User: A phenylalanine on a helix marks the site on this target, a RelE family toxin from a type II toxin-antitoxin system of Methanoregula. The binder is a nanobody, numbered sequentially along its chain.

Target: MTYTIVANPEVEATFGKMAKKDVARFGQIIKKLQELGENPAIGKPLHRPMQGLRRVHIGHFILTYKFEKKKGLITLVDYAHHDEAYS

Starting binder: QVQLVESGGGLVQPGGSLRLSCAASGISIVLSNLGWYRQAPGKQRELVARSNPLGDTTYADSVKGRFTISRDNDKSTVYLQMNSLKPEDTAVYYCNIGTVASRSEDDAISWGQGTQVTVSS

Computed backbone of the complex, before any changes:
Amino acid sequence: MTYTIVANPEVEATFGKMAKKDVARFGQIIKKLQELGENPAIGKPLHRPMQGLRRVHIGHFILTYKFEKKKGLITLVDYAHHDEAYS
Amino acid sequence: QVQLVESGGGLVQPGGSLRLSCAASGISIVLSNLGWYRQAPGKQRELVARSNPLGDTTYADSVKGRFTISRDNDKSTVYLQMNSLKPEDTAVYYCNIGTVASRSEDDAISWGQGTQVTVSS
Repeated sequence: MTYTIVANPEVEATFGKMAKKDVARFGQIIKKLQELGENPAIGKPLHRPMQGLRRVHIGHFILTYKFEKKKGLITLVDYAHHDEAYS
Repeated sequence: QVQLVESGGGLVQPGGSLRLSCAASGISIVLSNLGWYRQAPGKQRELVARSNPLGDTTYADSVKGRFTISRDNDKSTVYLQMNSLKPEDTAVYYCNIGTVASRSEDDAISWGQGTQVTVSS
């Protein structure tokens, strides 16, 4: 079953800019999203206080998302450089 | 809820042009596979044009060089520019949206209600 992927507005805006300004990085993101849509469980599950979220790496960036198996839906919650996640 | 609304159809003479629009709500088109299809009376619905998020496009042989699919992510709108129209292009035109994760075949999440294009001599 292939999941539908939606993004919160901030992530959508970031990806929209990237689609024009950085085609190579956007291609990496699309490839990962295609993988997630077939198997959203591949990301590392997060613990308290972020239970229900998962993370995957895309180069030096971290994509945070959740999925709802009953709805067949993945929601992209955050996309941030790895360094900002550790600041 | 994904909703698609097509517009821009109408009556045009052969050789004329039309621009179809498809306004999307409830989904990001930045991450979407987008398509235009058409169905003439008594015929099967057929692919006209497809675009993926990376800008790769595919066209039916019958429309290559005459039709152009495009998108405006800021307006969540998909377009079909139709030039050098022929009577054979007469059909109801539908847009669709598929998730970026769908296979190369069109797995539509949603379809519009359609807009009529009539090319009459």

Reply: All structures and outcomes here are computed, so each verdict rests on a prediction, with no assay behind it. Every candidate is compared with the baseline, the best design so far, and only an improvement replaces it.

User: Does combining Pro53 to Leu, Thr99 to Asn, Val100 to Gln and Ala101 to Leu hurt binding?

Reply: Yes, predicted binding falls sharply, and no reliable pose emerges. The original residues meet target Ile5, Phe26, Ile30, Leu33 and Gly37, but no single edit can be blamed.

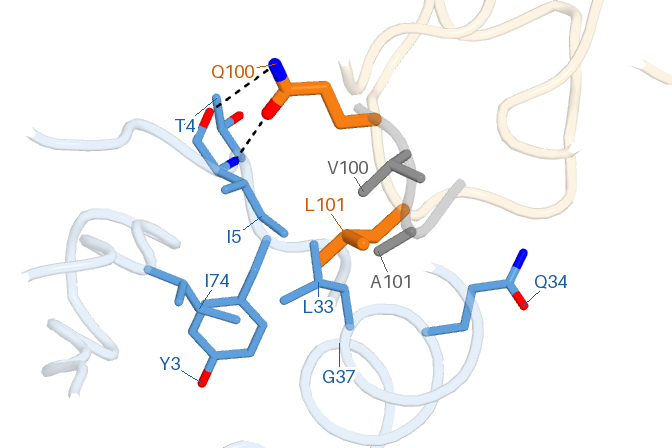
Ala101 to Leu and Val100 to Gln near target Ile5, Leu33 and Gly37, with old side chains gray, new ones orange and the target blue. These views use one predicted model apiece and draw its polar contacts as dashes; a bond that most other predictions lack is treated as absent in the text.

User: What is the net effect of Val100 to Gln alone?

Reply: A large predicted loss. In CDR3, valine packs against target Ile5, Ile30 and Leu33, whereas glutamine only grazes the site, and binder Thr99 loses its hydrogen bond to Ile5's backbone. A polar amide probably suits this greasy patch poorly.

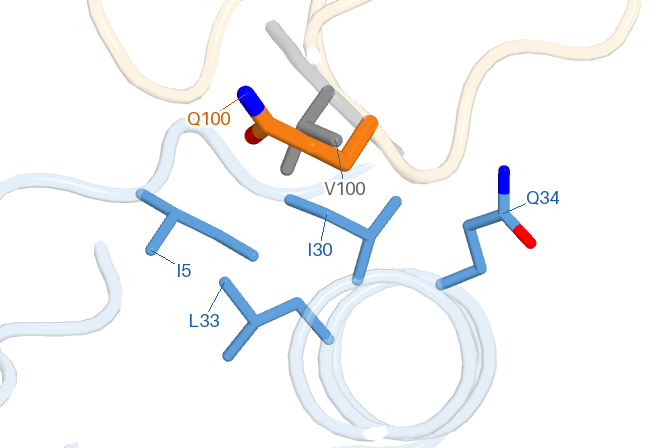
Val100 to Gln beside target Ile5, Ile30, Leu33 and Gln34.

User: What should I expect from Val30 to Asn, Leu54 to Met, Val100 to Trp and Ala101 to Ser?

Reply: Probably much weaker binding, with no dependable pose. Val30 normally covers target Phe15 and Gly16, and Leu54 covers Phe26 and Ile30. Added polarity or tryptophan's bulk could be responsible.

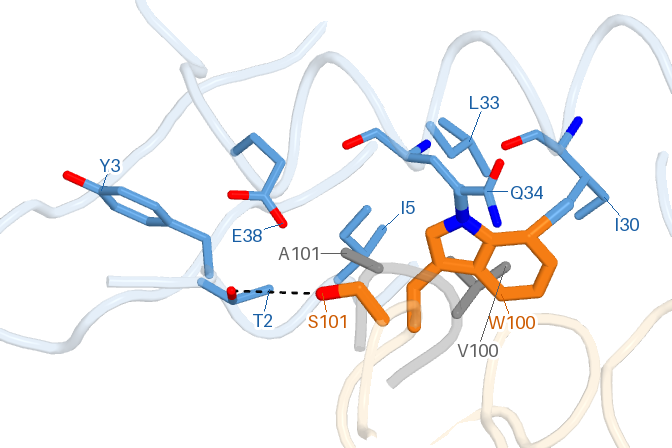
Val100 to Trp and Ala101 to Ser near target Ile5, Ile30 and Leu33.

User: Does Ser28 to Gly in CDR1 hurt?

Reply: No, it is predicted to help, and joins the baseline. Serine's hydrogen bond to target Glu12 disappears, but binder Val30 now packs against Glu12 and bonds to it through its backbone. Glycine may let the loop settle differently.

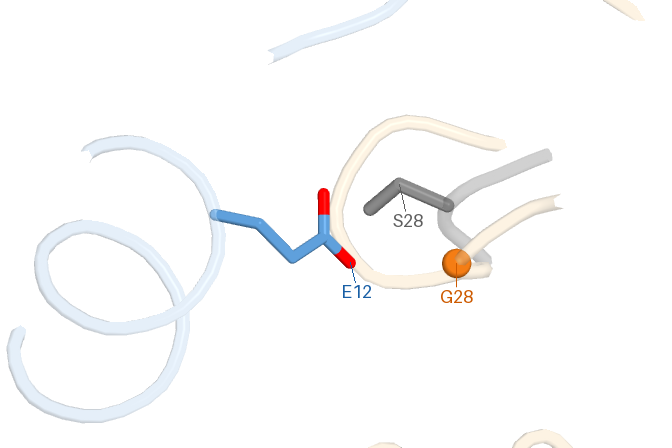
Ser28 to Gly beside target Glu12.

User: What is the net effect of Val30 to Leu, Ser32 to Gln, Thr99 to Gly and Asp107 to Glu?

Reply: A predicted gain, and all four carry forward. Leu30 keeps target Phe15, Gly16 and Phe26 but leaves Glu12. Gly99 gives up threonine's backbone bonds to target Tyr3 and Ile5, while the longer Gln32 and Glu107 form hydrogen bonds to Ile5's backbone and Thr2, respectively. The credit belongs to the group.

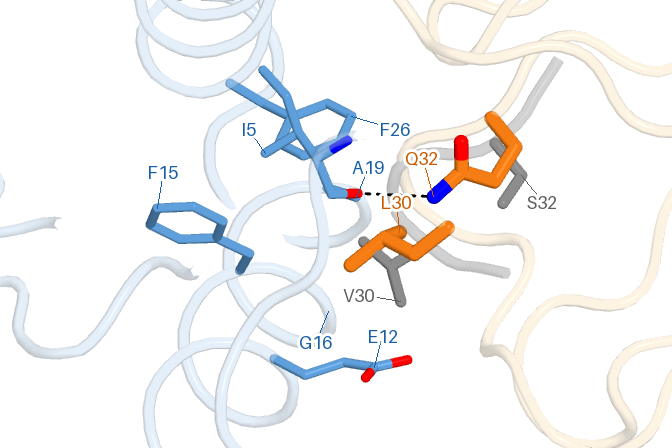
Val30 to Leu and Ser32 to Gln near target Ile5, Phe15 and Phe26.

User: What is the expected outcome of Leu30 to His?

Reply: Probably far weaker binding. Histidine gains hydrogen bonds to target Glu12 but abandons Phe15 and Phe26. Covering those rings appears to be worth more than the polar contacts.

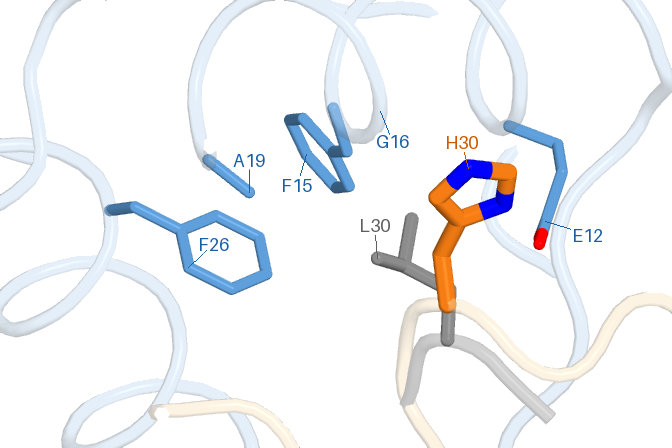
Leu30 to His among target Glu12, Phe15 and Phe26.

User: Does Gly28 to Ile hurt?

Reply: Yes, predicted binding drops. Isoleucine packs against target Glu12, which glycine hardly reaches, but binder Ile27 loses target Val6. A branched side chain may constrain the loop.

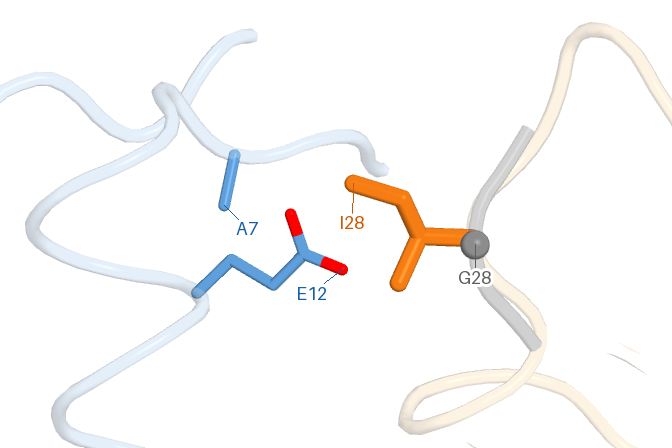
Gly28 to Ile near target Ala7 and Glu12.

User: What is the net result of Leu30 to Ile, Leu54 to Glu, Ala101 to Lys and Ile109 to Val?

Reply: A heavy predicted loss. Binder Ile30 misses target Phe15, Glu54 loses Phe26 and Gly27, and Lys101 only skims the surface where alanine sits snugly. Val109 keeps target Thr4. Thinner hydrophobic packing plausibly contributes.

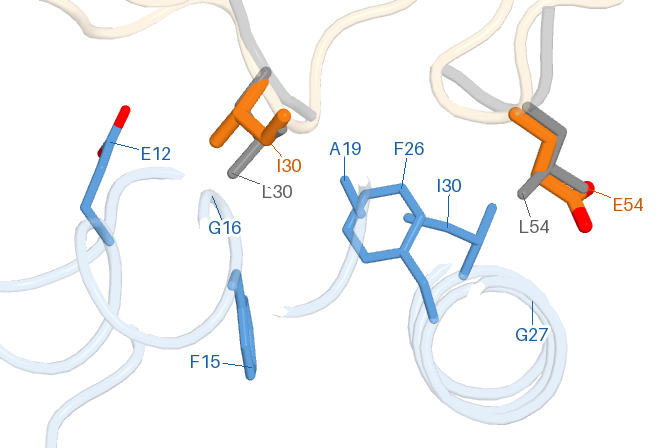
Leu30 to Ile and Leu54 to Glu near target Phe15, Phe26 and Ile30.

User: What should I expect from Asp56 to Asn?

Reply: Probably unchanged binding, so the baseline stays. Neither residue at this CDR2 position makes lasting contact with the target.

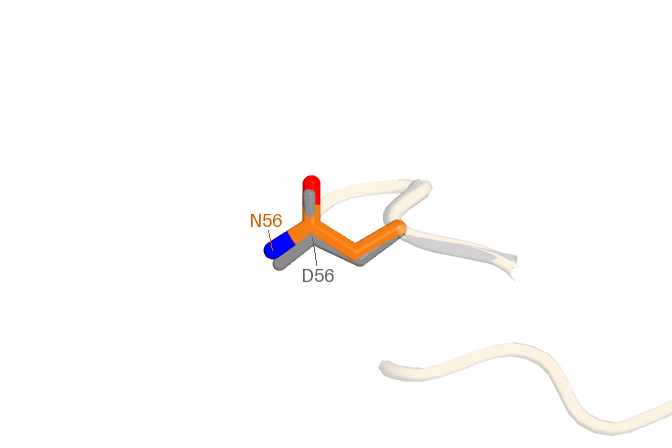
Asp56 to Asn, with no target residue close enough to draw.

User: Do Leu31 to Tyr, Gln32 to Ala, Val100 to Ser and Glu107 to Tyr hurt?

Reply: Yes, severely in the prediction. Tyr31 gains a hydrogen bond to target Glu12 but loses Phe26, and Ser100 loses Leu33. The bonds from positions 32 and 107 to target Ile5 and Thr2 vanish. Tyrosine's new contacts apparently cannot offset all this.

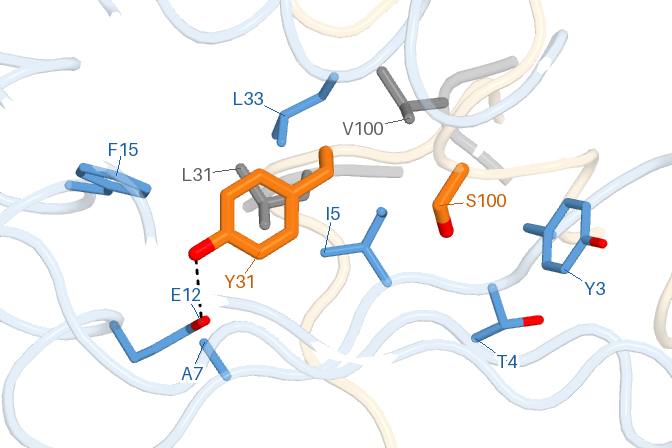
Leu31 to Tyr and Val100 to Ser near target Ile5, Glu12, Phe15 and Leu33.

User: What is the net effect of Gly28 to Lys, Leu30 to Tyr, Leu54 to Phe and Glu107 to Leu?

Reply: A large predicted loss, without a credible pose. Aromatic rings replace both of the edited leucines on target Phe26, so crowding is possible, though untested separately.

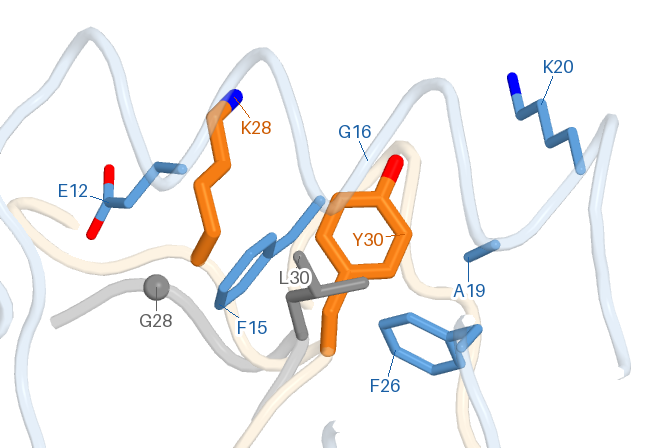
Leu30 to Tyr and Gly28 to Lys near target Glu12, Phe15 and Phe26.

User: What is the expected outcome of Ser102 to Ala?

Reply: Probably no real change, and serine stays. Both residues just brush target Thr2, so the hydroxyl seems dispensable.

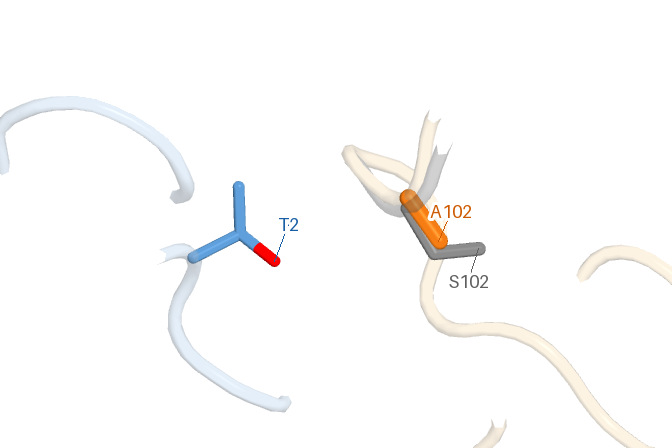
Ser102 to Ala beside target Thr2.

User: Do Leu30 to Lys, Leu31 to Tyr, Ala101 to His and Ile109 to Glu hurt?

Reply: Yes, predicted binding is far weaker, and the pose is unresolved. Both leucines on target Phe15 and Phe26 are gone, and charges replace nonpolar side chains at 30 and 109, a likely mismatch.

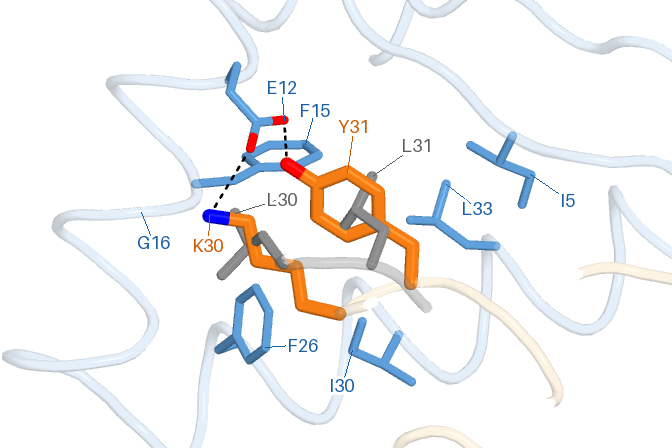
Leu31 to Tyr and Leu30 to Lys near target Phe15, Phe26 and Leu33.

User: What is the net result of Leu54 to Val, Val100 to Arg, Ser102 to Phe and Arg103 to Gln?

Reply: A steep predicted loss. The binder shifts, with Arg100 leaving target Ile5 and Leu33 for Met1, Thr2 and Gly72. The shorter Val54 loses target Phe26 and Gly27, and neutral Gln103 forfeits the salt bridge to Glu38.

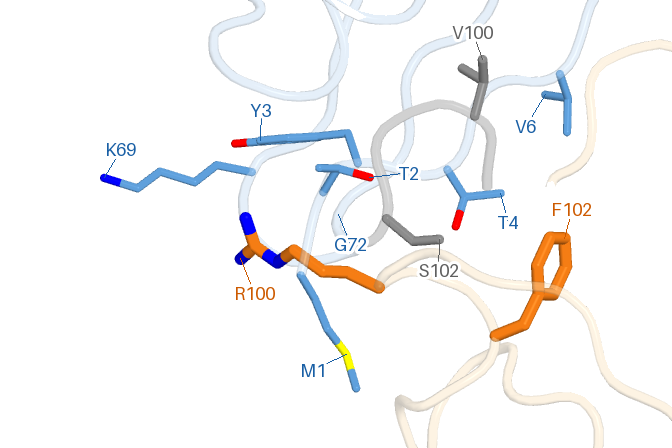
Val100 to Arg and Ser102 to Phe near target Met1, Thr2 and Val6, with the old binder laid onto the new pose.

User: What should I expect from Glu107 to Asp?

Reply: Probably similar binding, and glutamate stays. The shorter aspartate loses the hydrogen bond to target Thr2, which suggests that bond contributes little.

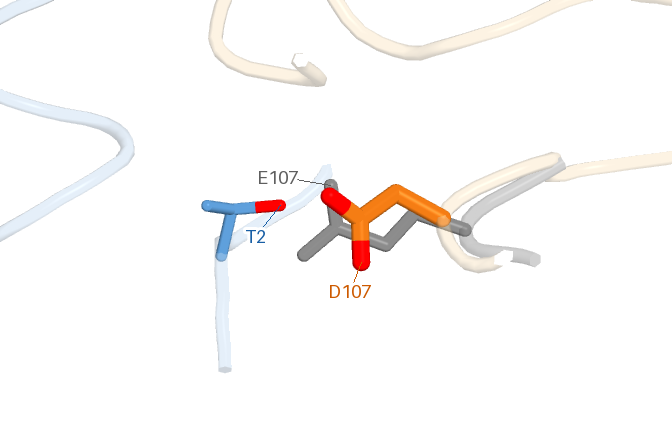
Glu107 to Asp beside target Thr2.

User: Do Gly28 to Thr, Pro53 to Ile, Val100 to Glu and Ile109 to Ser hurt?

Reply: Yes, the predicted loss is large, with no trustworthy pose. Pro53 ordinarily rests on target Ile30, and Ile109 on Thr4. A charge facing target Ile5 and Leu33 is one suspect among the four edits.

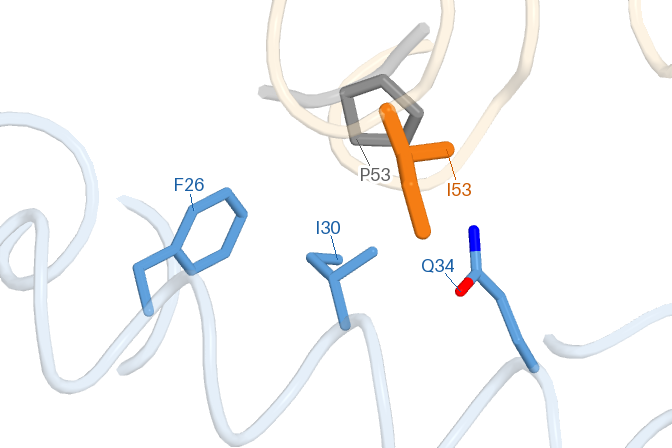
Pro53 to Ile near target Phe26, Ile30 and Gln34, with the variant laid onto the earlier pose.

User: What is the net effect of Asp56 to Asn, Gly98 to Leu, Arg103 to Lys and Glu105 to Pro?

Reply: A predicted gain, and all four enter the baseline. Lys103 preserves the salt bridge to target Glu38, while the others make no lasting target contact, so contacts don't explain the improvement. Asn56 alone is neutral; Leu98 and Pro105 might stiffen CDR3.

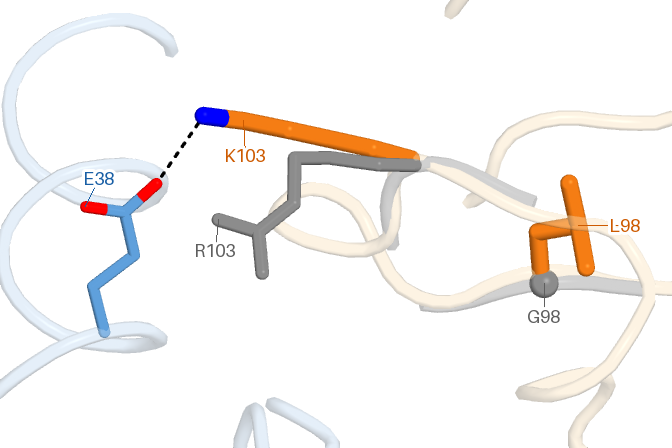
Arg103 to Lys and Gly98 to Leu, with target Glu38.

User: What is the expected outcome of Ile27 to Val, Gly28 to Ile, Leu30 to Pro and Leu54 to Ile?

Reply: Probably much weaker binding, and no convincing pose. Ile28 is already unfavorable alone, and proline may distort CDR1 where leucine covers target Phe15 and Phe26.

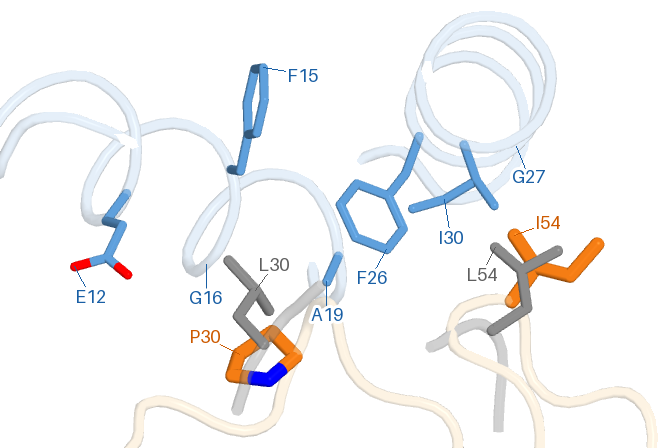
Leu30 to Pro and Leu54 to Ile near target Phe15, Phe26 and Ile30.

User: Which design comes out best, and what does this target want?

Reply: The best carries Gly28, Leu30, Gln32, Asn56, Leu98, Gly99, Lys103, Pro105 and Glu107. It has a confidently modelled interface and far better predicted binding than the start.

Final binder: QVQLVESGGGLVQPGGSLRLSCAASGIGILLQNLGWYRQAPGKQRELVARSNPLGNTTYADSVKGRFTISRDNDKSTVYLQMNSLKPEDTAVYYCNILGVASKSPDEAISWGQGTQVTVSS

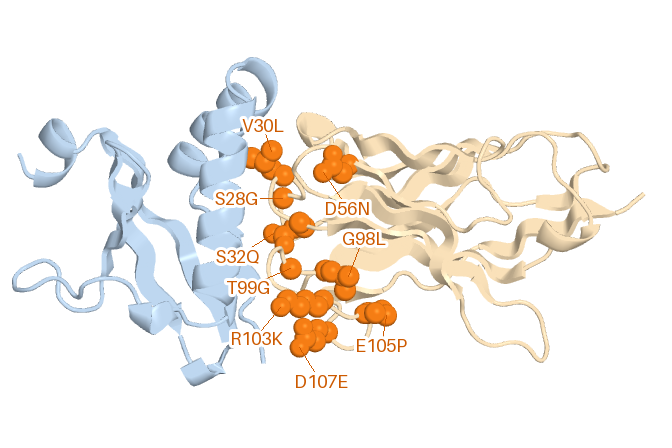
The final complex, with the target pale blue, the binder pale orange and side chains that differ from the start as orange spheres.

The predictions favor aliphatic side chains over the target's hydrophobic patch: Leu30 and Leu31 on Phe15 and Phe26, Pro53 and Leu54 on Ile30, and Val100 against Ile5, Ile30 and Leu33. Around them, binder Ile27 meets Val6, Ile109 meets Thr4, and small Ala101 fits against Gly37. Glycine fares best of the residues tried at 28.

Polar groups suit the margins, with binder Gln32 bonding to Ile5's backbone, Lys103 pairing with Glu38 and framework Asp74 with Lys20. Binder positions 56, 102 and 107 tolerate the conservative edits tried.

The clearest things to avoid, each tested alone, are glutamine at 100, histidine at 30 and isoleucine at 28. Charged or aromatic replacements over the patch also fare poorly in the predictions, though only in combinations.